The target is a DUF2383 domain-containing protein from the bacterial family Pseudomonadaceae. The site in question is a mostly helical surface with an adjoining loop, and the binder is a nanobody of 113 residues.

Target sequence: MSQKTEQLNELIAIIRDGQRFYEHAHDEIKDERLQALFRDMAQAKHQVIQALAVKVAANHEAPASSGTLMGKLRQAYADARATLSSDEEATYIAQLEDAEDRILEAFEDAMESAQPDVRALLAVEMPKVRACHQRMRELKKA

Starting nanobody: EVQLVESGGGVVQPGGSLRLSCVASRIMYPPPIMAWYRQTPGNQRDWLATIIDDTQTNYADSVKGRFTVSRDNAKNTVYLQMNSLRPEDTALYYCRDLVDDYWGQGTLVTVSS

Predicted starting complex, target first:
């Protein structure tokens, strides 16, 4: 597996954790406005994953098709916290904002170490990553 | 959830041709990165070909020059044109959505005299 593919697949897996976490939260939350937001956020993650996966597939390699074990554990933790909390929605929002922090950090780290063609790809996708992060940061503060 | 359904398999003589189809249950945008695999009994599924978009395709060395992957996005369908078939091409053929990891149930291709 090439260095570019390893770097991209690590990023894809972390972003996929976020996508699946939004999908999970969408299914757990009753508030229709939050459900719509979480669906849109999951779709945004999927679009970023697809853009990165194009580069991996162009290199004759398979894009990562799963998230991480830690992502699954974080979902279980969020569910447990929500069950014990007086404010289930705030609990999921906080955990999703944490997931957005991790995605942004992973993107920035990849940008610093990437070869020029990968860096250009990440630069095209970075505005969407930053917008998603900012949206959840604002939601958490509200 | 998306369902993928392969069709077009059958029995063919060595040197013959078949065209497999993989139909998705709903329109997907952007069109997904799709791949074809095959599996013989007791073995892992082997990657054969990937279609990234309408113009970018990749092939395994074992099928390069004999197999061609293509798609018709209006029909949500990906095709595998298989030419110059050999007995070792006998297998269950699957299509796969590489990003979302959906698989079809497979279509059987038998190449025999």
């Amino acid at each position: 597996m090439s260095q570019k593919t390893e770097q991209l697949n690590e990023l894809i897996a972390i972003i996929r954790d976020g996508q699946r976490f939004y999908e999970h939260a969408h299914d757990e939350i009753k508030d229709e406005r939050l459900q719509a937001l979480f669906r849109d956020m999951a779709q945004a993650k999927h679009q970023v994953i697809q853009a990165l996966a194009v580069k991996v597939a162009a290199n004759h390699e398979a894009p990562a098709s799963s998230g991480t074990l830690m992502g699954k554990l974080r979902q279980a933790y969020a569910d447990a916290r929500a069950t014990l909390s007086s404010d289930e929605e705030a609990t999921y929002i906080a955990q999703l904002e944490d997931a957005e922090d991790r995605i942004l950090e992973a993107f920035e780290d990849a940008m610093e170490s990437a070869q020029p063609d990968v860096r250009a790809l990440l630069a095209v996708e970075m505005p969407k990553v930053r917008a998603c992060h900012q949206r959840m940061r604002e939601l958490k503060k509200a | 959830e998306v369902q993928l359904v392969e069709s077009g398999g059958g029995v063919v003589q060595p040197g013959g041709s078949l065209r497999l189809s993989c139909v998705a249950s709903r329109i997907m945008y952007p069109p997904p990165i799709m791949a074809w695999y095959r599996q013989t009994p007791g073995n892992q599924r082997d990657w054969l070909a990937t279609i990234i978009d309408d113009t970018q395709t990749n092939y395994a060395d074992s099928v390069k020059g004999r197999f061609t992957v293509s798609r018709d996005n209006a029909k949500n369908t990906v095709y595998l044109q298989m030419n110059s078939l050999r007995p070792e091409d006998t297998a269950l053929y699957y299509c796969r959505d590489l990003v979302d990891d959906y698989w079809g149930q497979g279509t059987l291709v038998t190449v025999s005299s």

All structures and outcomes here come from computation, and none is measured in an experiment. Residues are numbered sequentially along each chain, not by an antibody scheme.

In the starting model, the nanobody's CDR1 and CDR2 loops lie along the target helix carrying Gln50, Ala53, Val54 and Ala57, while CDR3 reaches the target's Arg16, His46, Pro63 and Ser65. Each design makes substitutions in the parent sequence, meaning the best nanobody so far, and is compared with it.

The first design makes M28K in CDR1, where Met28 has no consistent contact with the target. It ranks lower than the parent sequence. The variant cannot be placed on the target with confidence, and the contacts offer no explanation.

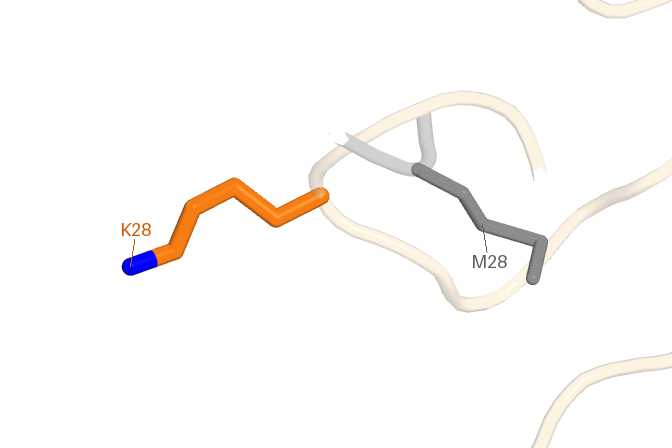
M28K laid onto the parent's pose, with the old side chain gray and the new one orange; target residues, blue in these close-ups, are too distant to appear. In every panel, a dashed line is a polar contact in that particular model; the text goes by what most predictions agree on, which may be fewer bonds.

D100T replaces a CDR3 aspartate that hydrogen-bonds to the target's His46. This design also ranks lower, with no reliable pose. Threonine is uncharged and branches near the backbone, so it may be a poor stand-in for the carboxylate.

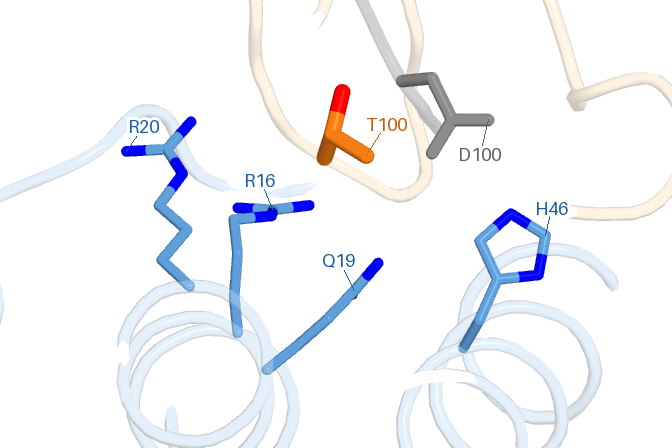
D100T with the target's Arg16, Gln19, Arg20 and His46.

I33L and V99A come together. Ile33 in CDR1 rests against the target's Ala53 and Val54, and the backbone of Val99 in CDR3 hydrogen-bonds to target Arg16. The pair ranks far lower, and its placement is uncertain. Both substitutions remove a beta-branched side chain, which could disturb packing or loop shape.

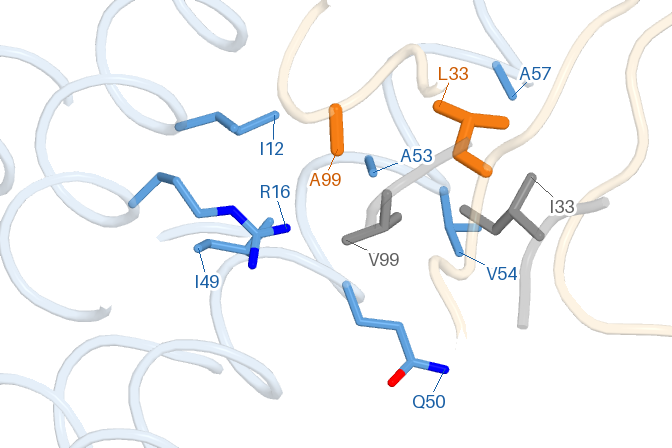
V99A and I33L with the target's Arg16, Ile49, Gln50, Ala53, Val54 and Ala57.

P30E alters a CDR1 proline that grazes target Gln50, while I33V shortens the isoleucine lying on target Ala53 and Val54. The result ranks lower, without a dependable model of the complex. Less hydrophobic contact or a more flexible loop could be responsible.

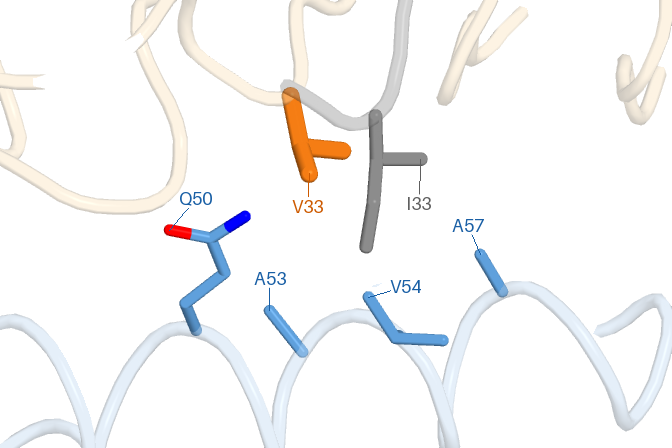
I33V with the target's Gln50, Ala53, Val54 and Ala57.

In CDR2, T50S is paired with N58S. The nanobody's Thr50 only brushes target Ala57, whereas its Asn58 hydrogen-bonds to that alanine's backbone and leans on target His60. This combination ranks far lower. No convincing pose emerges, perhaps because the smaller serines leave this edge of the interface underfilled.

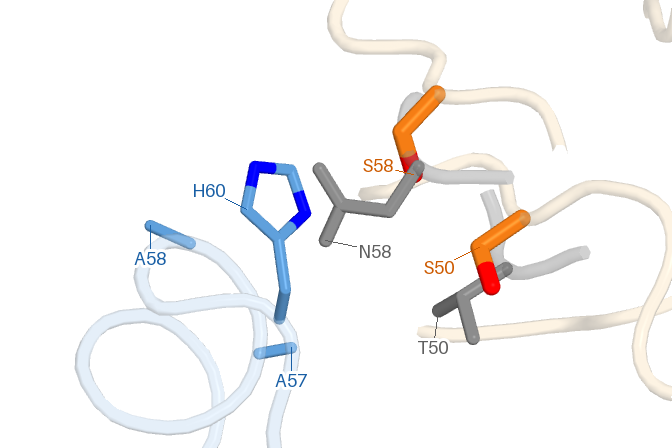
N58S and T50S with the target's Ala57, Ala58 and His60.

Next, P30Y replaces the proline near target Gln50, and D101G removes a CDR3 side chain that sits against target Ser65. The design ranks higher and becomes the parent sequence. Tyr30 finds no steady partner and Gly101 hardly reaches Ser65. Elsewhere, the nanobody's Pro32 now meets target Gln50 and its Ile33 extends to target Ala57, although its Asn58 loses the bond to Ala57. The benefit may therefore be indirect, arising from how the loops settle.

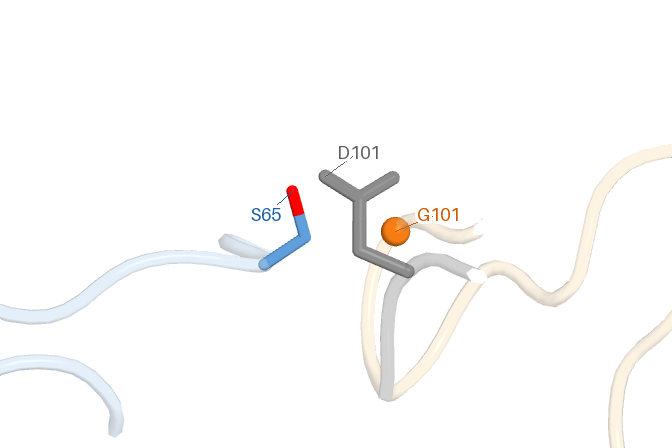
D101G with the target's Ser65.

P32L changes the CDR1 proline now touching target Gln50, and L98S changes a CDR3 leucine resting on target Pro63. Together they rank higher, and both are carried forward. Leu32 keeps the Gln50 contact, while Ser98 only skims the target's Pro63 and Ser65. The nanobody's Tyr29 gains a hydrogen bond to target Glu23 and contacts with target Gln19 and Gln43. In CDR2, Ile52 loses touch with target Ala57 and Ala58, and Asn58 loses a hydrogen bond to target His60. A better-seated CDR1 plausibly outweighs those losses, though neither substitution can be credited alone.

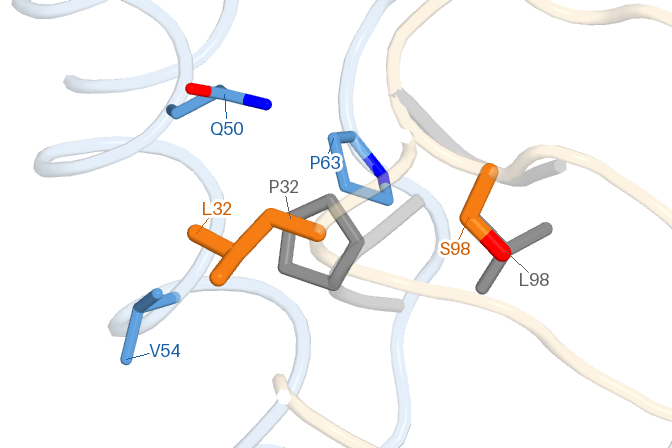
L98S and P32L with the target's Gln50, Val54 and Pro63.

V99E puts an acid in place of Val99, which contacts target Gln50 and bonds through its backbone to target Arg16. It ranks lower. Glu99 keeps both interactions and adds a hydrogen bond to Gln50, and nanobody Ile52 regains target Ala57, but nanobody Asp100 stops packing against target His46. The extra bond may not repay that loss and the cost of partly burying a charge.

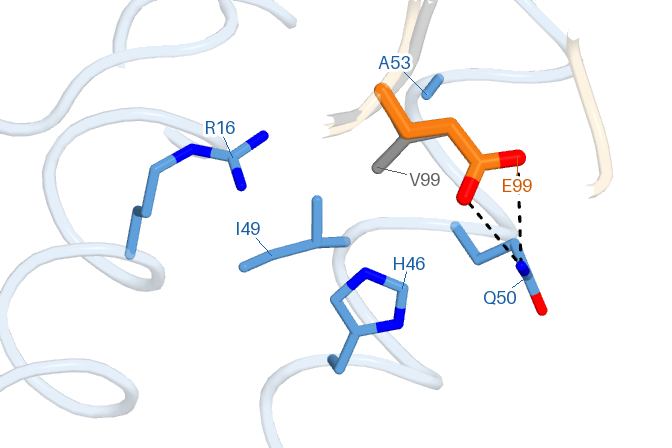
V99E with the target's Arg16, His46, Ile49, Gln50 and Ala53.

V99R gives the same valine, beside target Arg16 and Gln50, a positive charge instead. This design ranks far lower and has no trustworthy pose. With both charges disfavored, the position seems to suit a compact, nonpolar side chain, and arginine may also be repelled by Arg16.

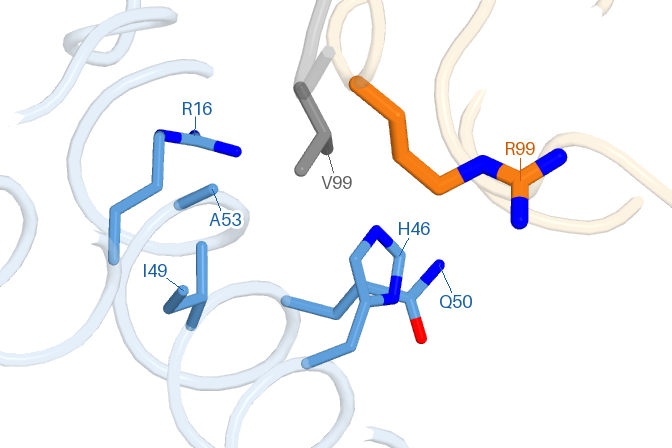
V99R laid onto the parent's pose, with the target's Arg16, His46, Ile49, Gln50 and Ala53.

M28K returns, now in a parent sequence whose Met28 lightly touches the target's Glu23 and Gln43. This time it ranks higher and is kept. Lys28 only grazes Glu23, while nanobody Ile52 regains target Ala57 and nanobody Arg96 hydrogen-bonds to target Ser65. With CDR1 now near Glu23, lysine may feel an attraction that was unavailable at the start. The same substitution can have opposite effects in different backgrounds.

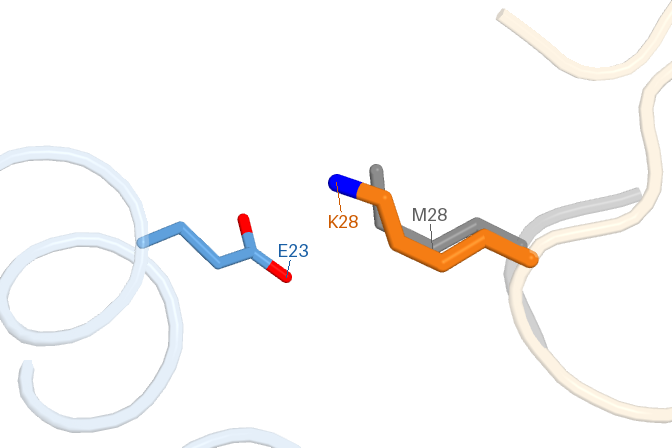
M28K with the target's Glu23.

I33F and I52K alter two isoleucines that share the target's Val54 and Ala57, with Ile33 also covering Ala53. The design ranks far lower, and its position on the target is unresolved. This small hydrophobic patch probably has trouble accommodating a bulky ring, a charge, or both.

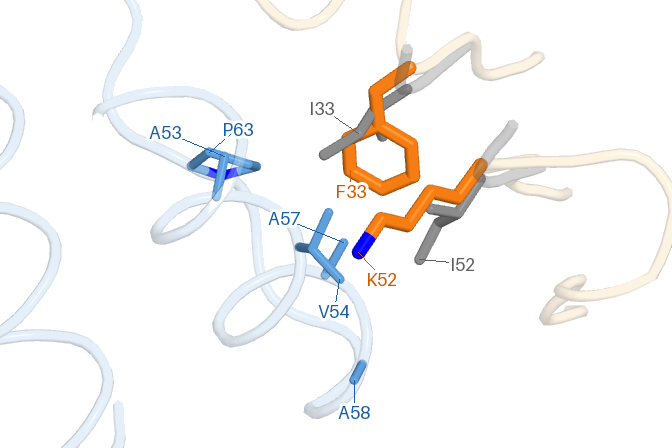
I33F and I52K laid onto the parent's pose, with the target's Ala53, Val54, Ala57, Ala58 and Pro63.

Y29F removes the hydroxyl from Tyr29, which bonds to target Glu23 and lies against target Gln43 and His46. Alongside it, G101L adds a side chain near target Ser65. The pair ranks far lower. Phe29 keeps the packing but not the bond, Leu101 meets target Arg16, and nanobody Val99 gains contact with His46. The nanobody also loses the salt bridge from Asp100 to Arg16 and the hydrogen bonds from Tyr30 to target Gln50 and Arg96 to Ser65. The added nonpolar contact apparently cannot replace these polar links.

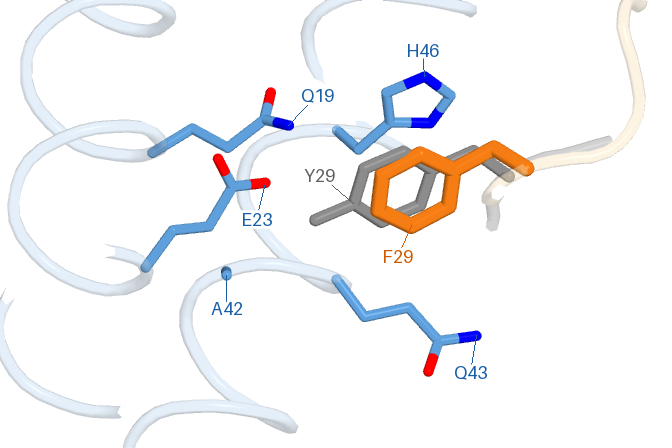
Y29F with the target's Gln19, Glu23, Ala42, Gln43 and His46.

L32F enlarges the leucine lying on target Gln50 and Val54, and V99S shrinks the valine beside target Arg16 and Gln50. Their design ranks far lower, with no credible placement. Crowding at position 32 or lost packing at position 99 could each spoil the fit around Gln50.

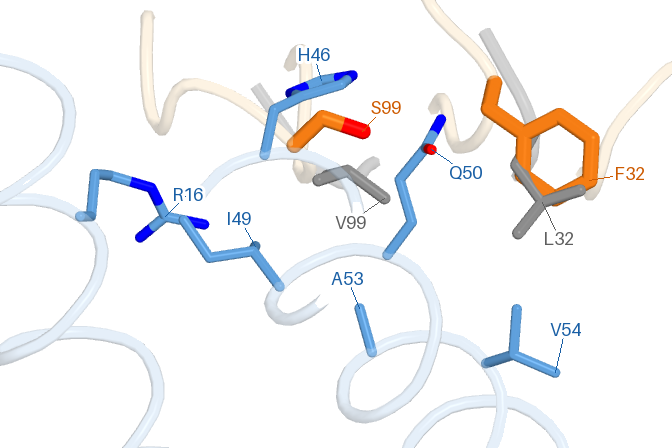
V99S and L32F with the target's Arg16, His46, Ile49, Gln50, Ala53 and Val54.

Y30W is combined with N58F. Tyr30 bonds through its backbone to target Gln50, and Asn58 leans on target His60. The result ranks lower. Phe58 touches the target's Ala58 as well as His60, while Trp30 only brushes Gln50, whose backbone partner in the nanobody becomes Leu32. That switch suggests a less favorable seating of CDR1.

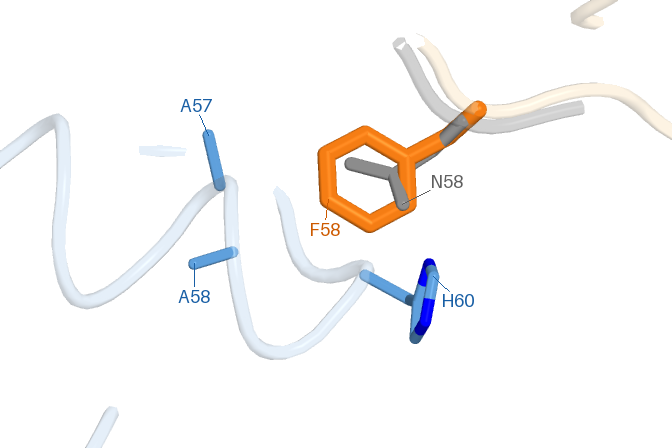
N58F with the target's Ala57, Ala58 and His60.

K28Y replaces the lysine near target Glu23, and I52M replaces the isoleucine on target Val54 and Ala57. This design ranks far lower and yields no firm pose. Losing the charge could matter, as could swapping a branched side chain for flexible methionine.

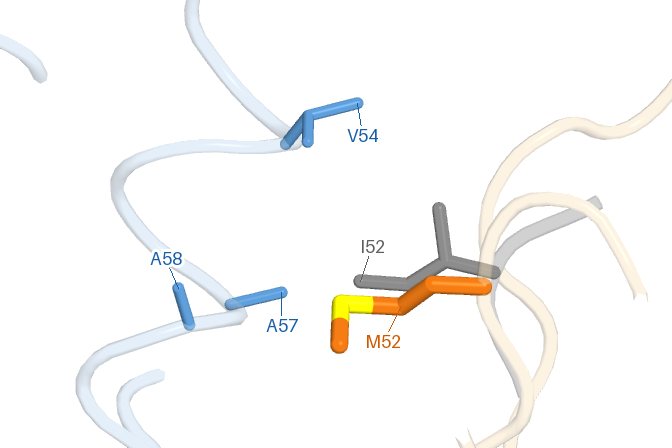
I52M with the target's Val54, Ala57 and Ala58.

Y30D and L32T change two CDR1 partners of target Gln50, the second of which also touches target Val54. They rank far lower than the parent sequence. Thr32 hydrogen-bonds to Gln50, but Asp30 has no lasting contact, and nanobody Tyr29 loses its hold on the target's Glu23, Gln43 and His46. The smaller polar residues appear to unsettle the surrounding loop.

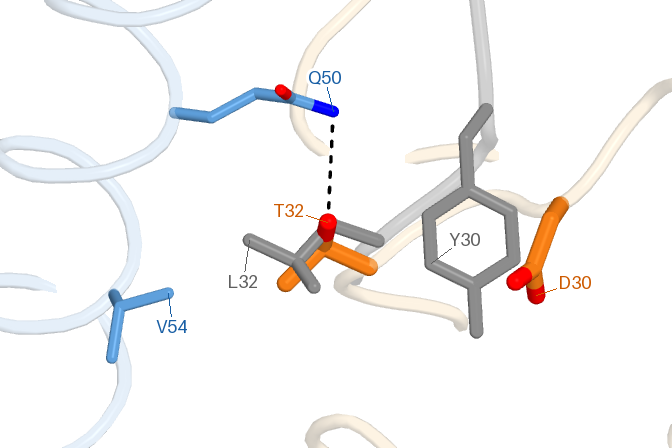
L32T and Y30D with the target's Gln50 and Val54.

Y29M comes with D100E. Tyr29 engages the target's Glu23, Gln43 and His46, while Asp100 forms a salt bridge with target Arg16 and both bonds to and presses against His46. The design ranks far lower, and the complex cannot be modelled reliably. Methionine lacks the ring and hydroxyl, and glutamate carries its charge one carbon farther out, so either could upset the geometry.

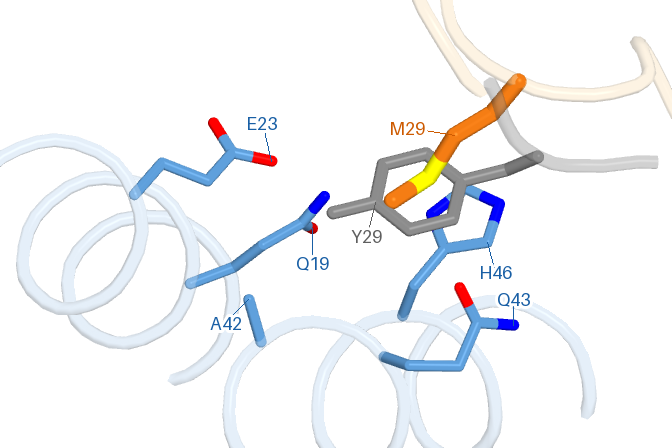
Y29M with the target's Gln19, Glu23, Ala42, Gln43 and His46.

Y30W by itself replaces the tyrosine whose backbone bonds to target Gln50. It ranks lower. Again Trp30 scarcely meets Gln50 and the backbone bond passes to nanobody Leu32, so this shift does not require N58F. The side chain at position 30 probably matters through its influence on loop shape.

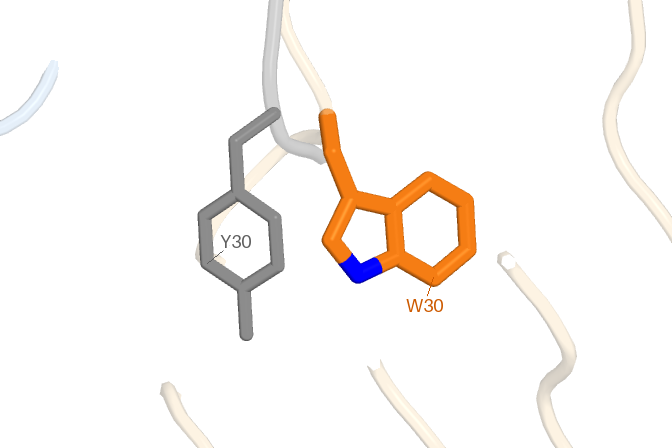
Y30W, with no target residue near enough to be drawn.

The best design overall carries M28K, P30Y, P32L, L98S and D101G. It ranks far higher than the starting nanobody, and its interface is predicted with confidence.

Final nanobody: EVQLVESGGGVVQPGGSLRLSCVASRIKYYPLIMAWYRQTPGNQRDWLATIIDDTQTNYADSVKGRFTVSRDNAKNTVYLQMNSLRPEDTALYYCRDSVDGYWGQGTLVTVSS

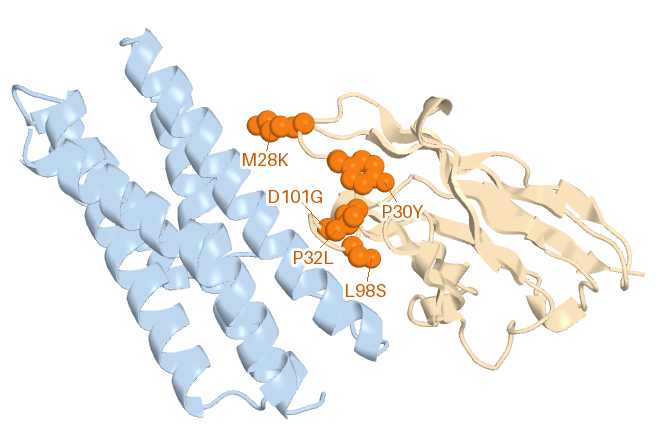
The whole final complex, with the target pale blue, the nanobody pale orange and the side chains that differ from the start as orange spheres.

The predictions favor a binder that combines polar anchors with moderately sized hydrophobic side chains. The nanobody's anchors are Tyr29, facing the target's Glu23, Gln43 and His46, and Asp100, facing its Arg16 and His46. The binder's Leu32, Ile33 and Ile52 cover the target helix from Gln50 to Ala57, and its Val99 fits against Gln50 while bonding through the backbone to Arg16. At the edge, nanobody Asn58 meets target His60 and nanobody Arg96 bonds to target Ser65.

Around those contacts, the favored binder has tyrosine at position 30, small residues at 98 and 101, and lysine at 28 once CDR1 lies near the target's Glu23. Single substitutions argue against a charge at 99, threonine at 100 and tryptophan at 30. Paired ones, less specifically, argue against replacing the binder's Tyr29, Asn58 or either interface isoleucine, and against putting phenylalanine or threonine at 32.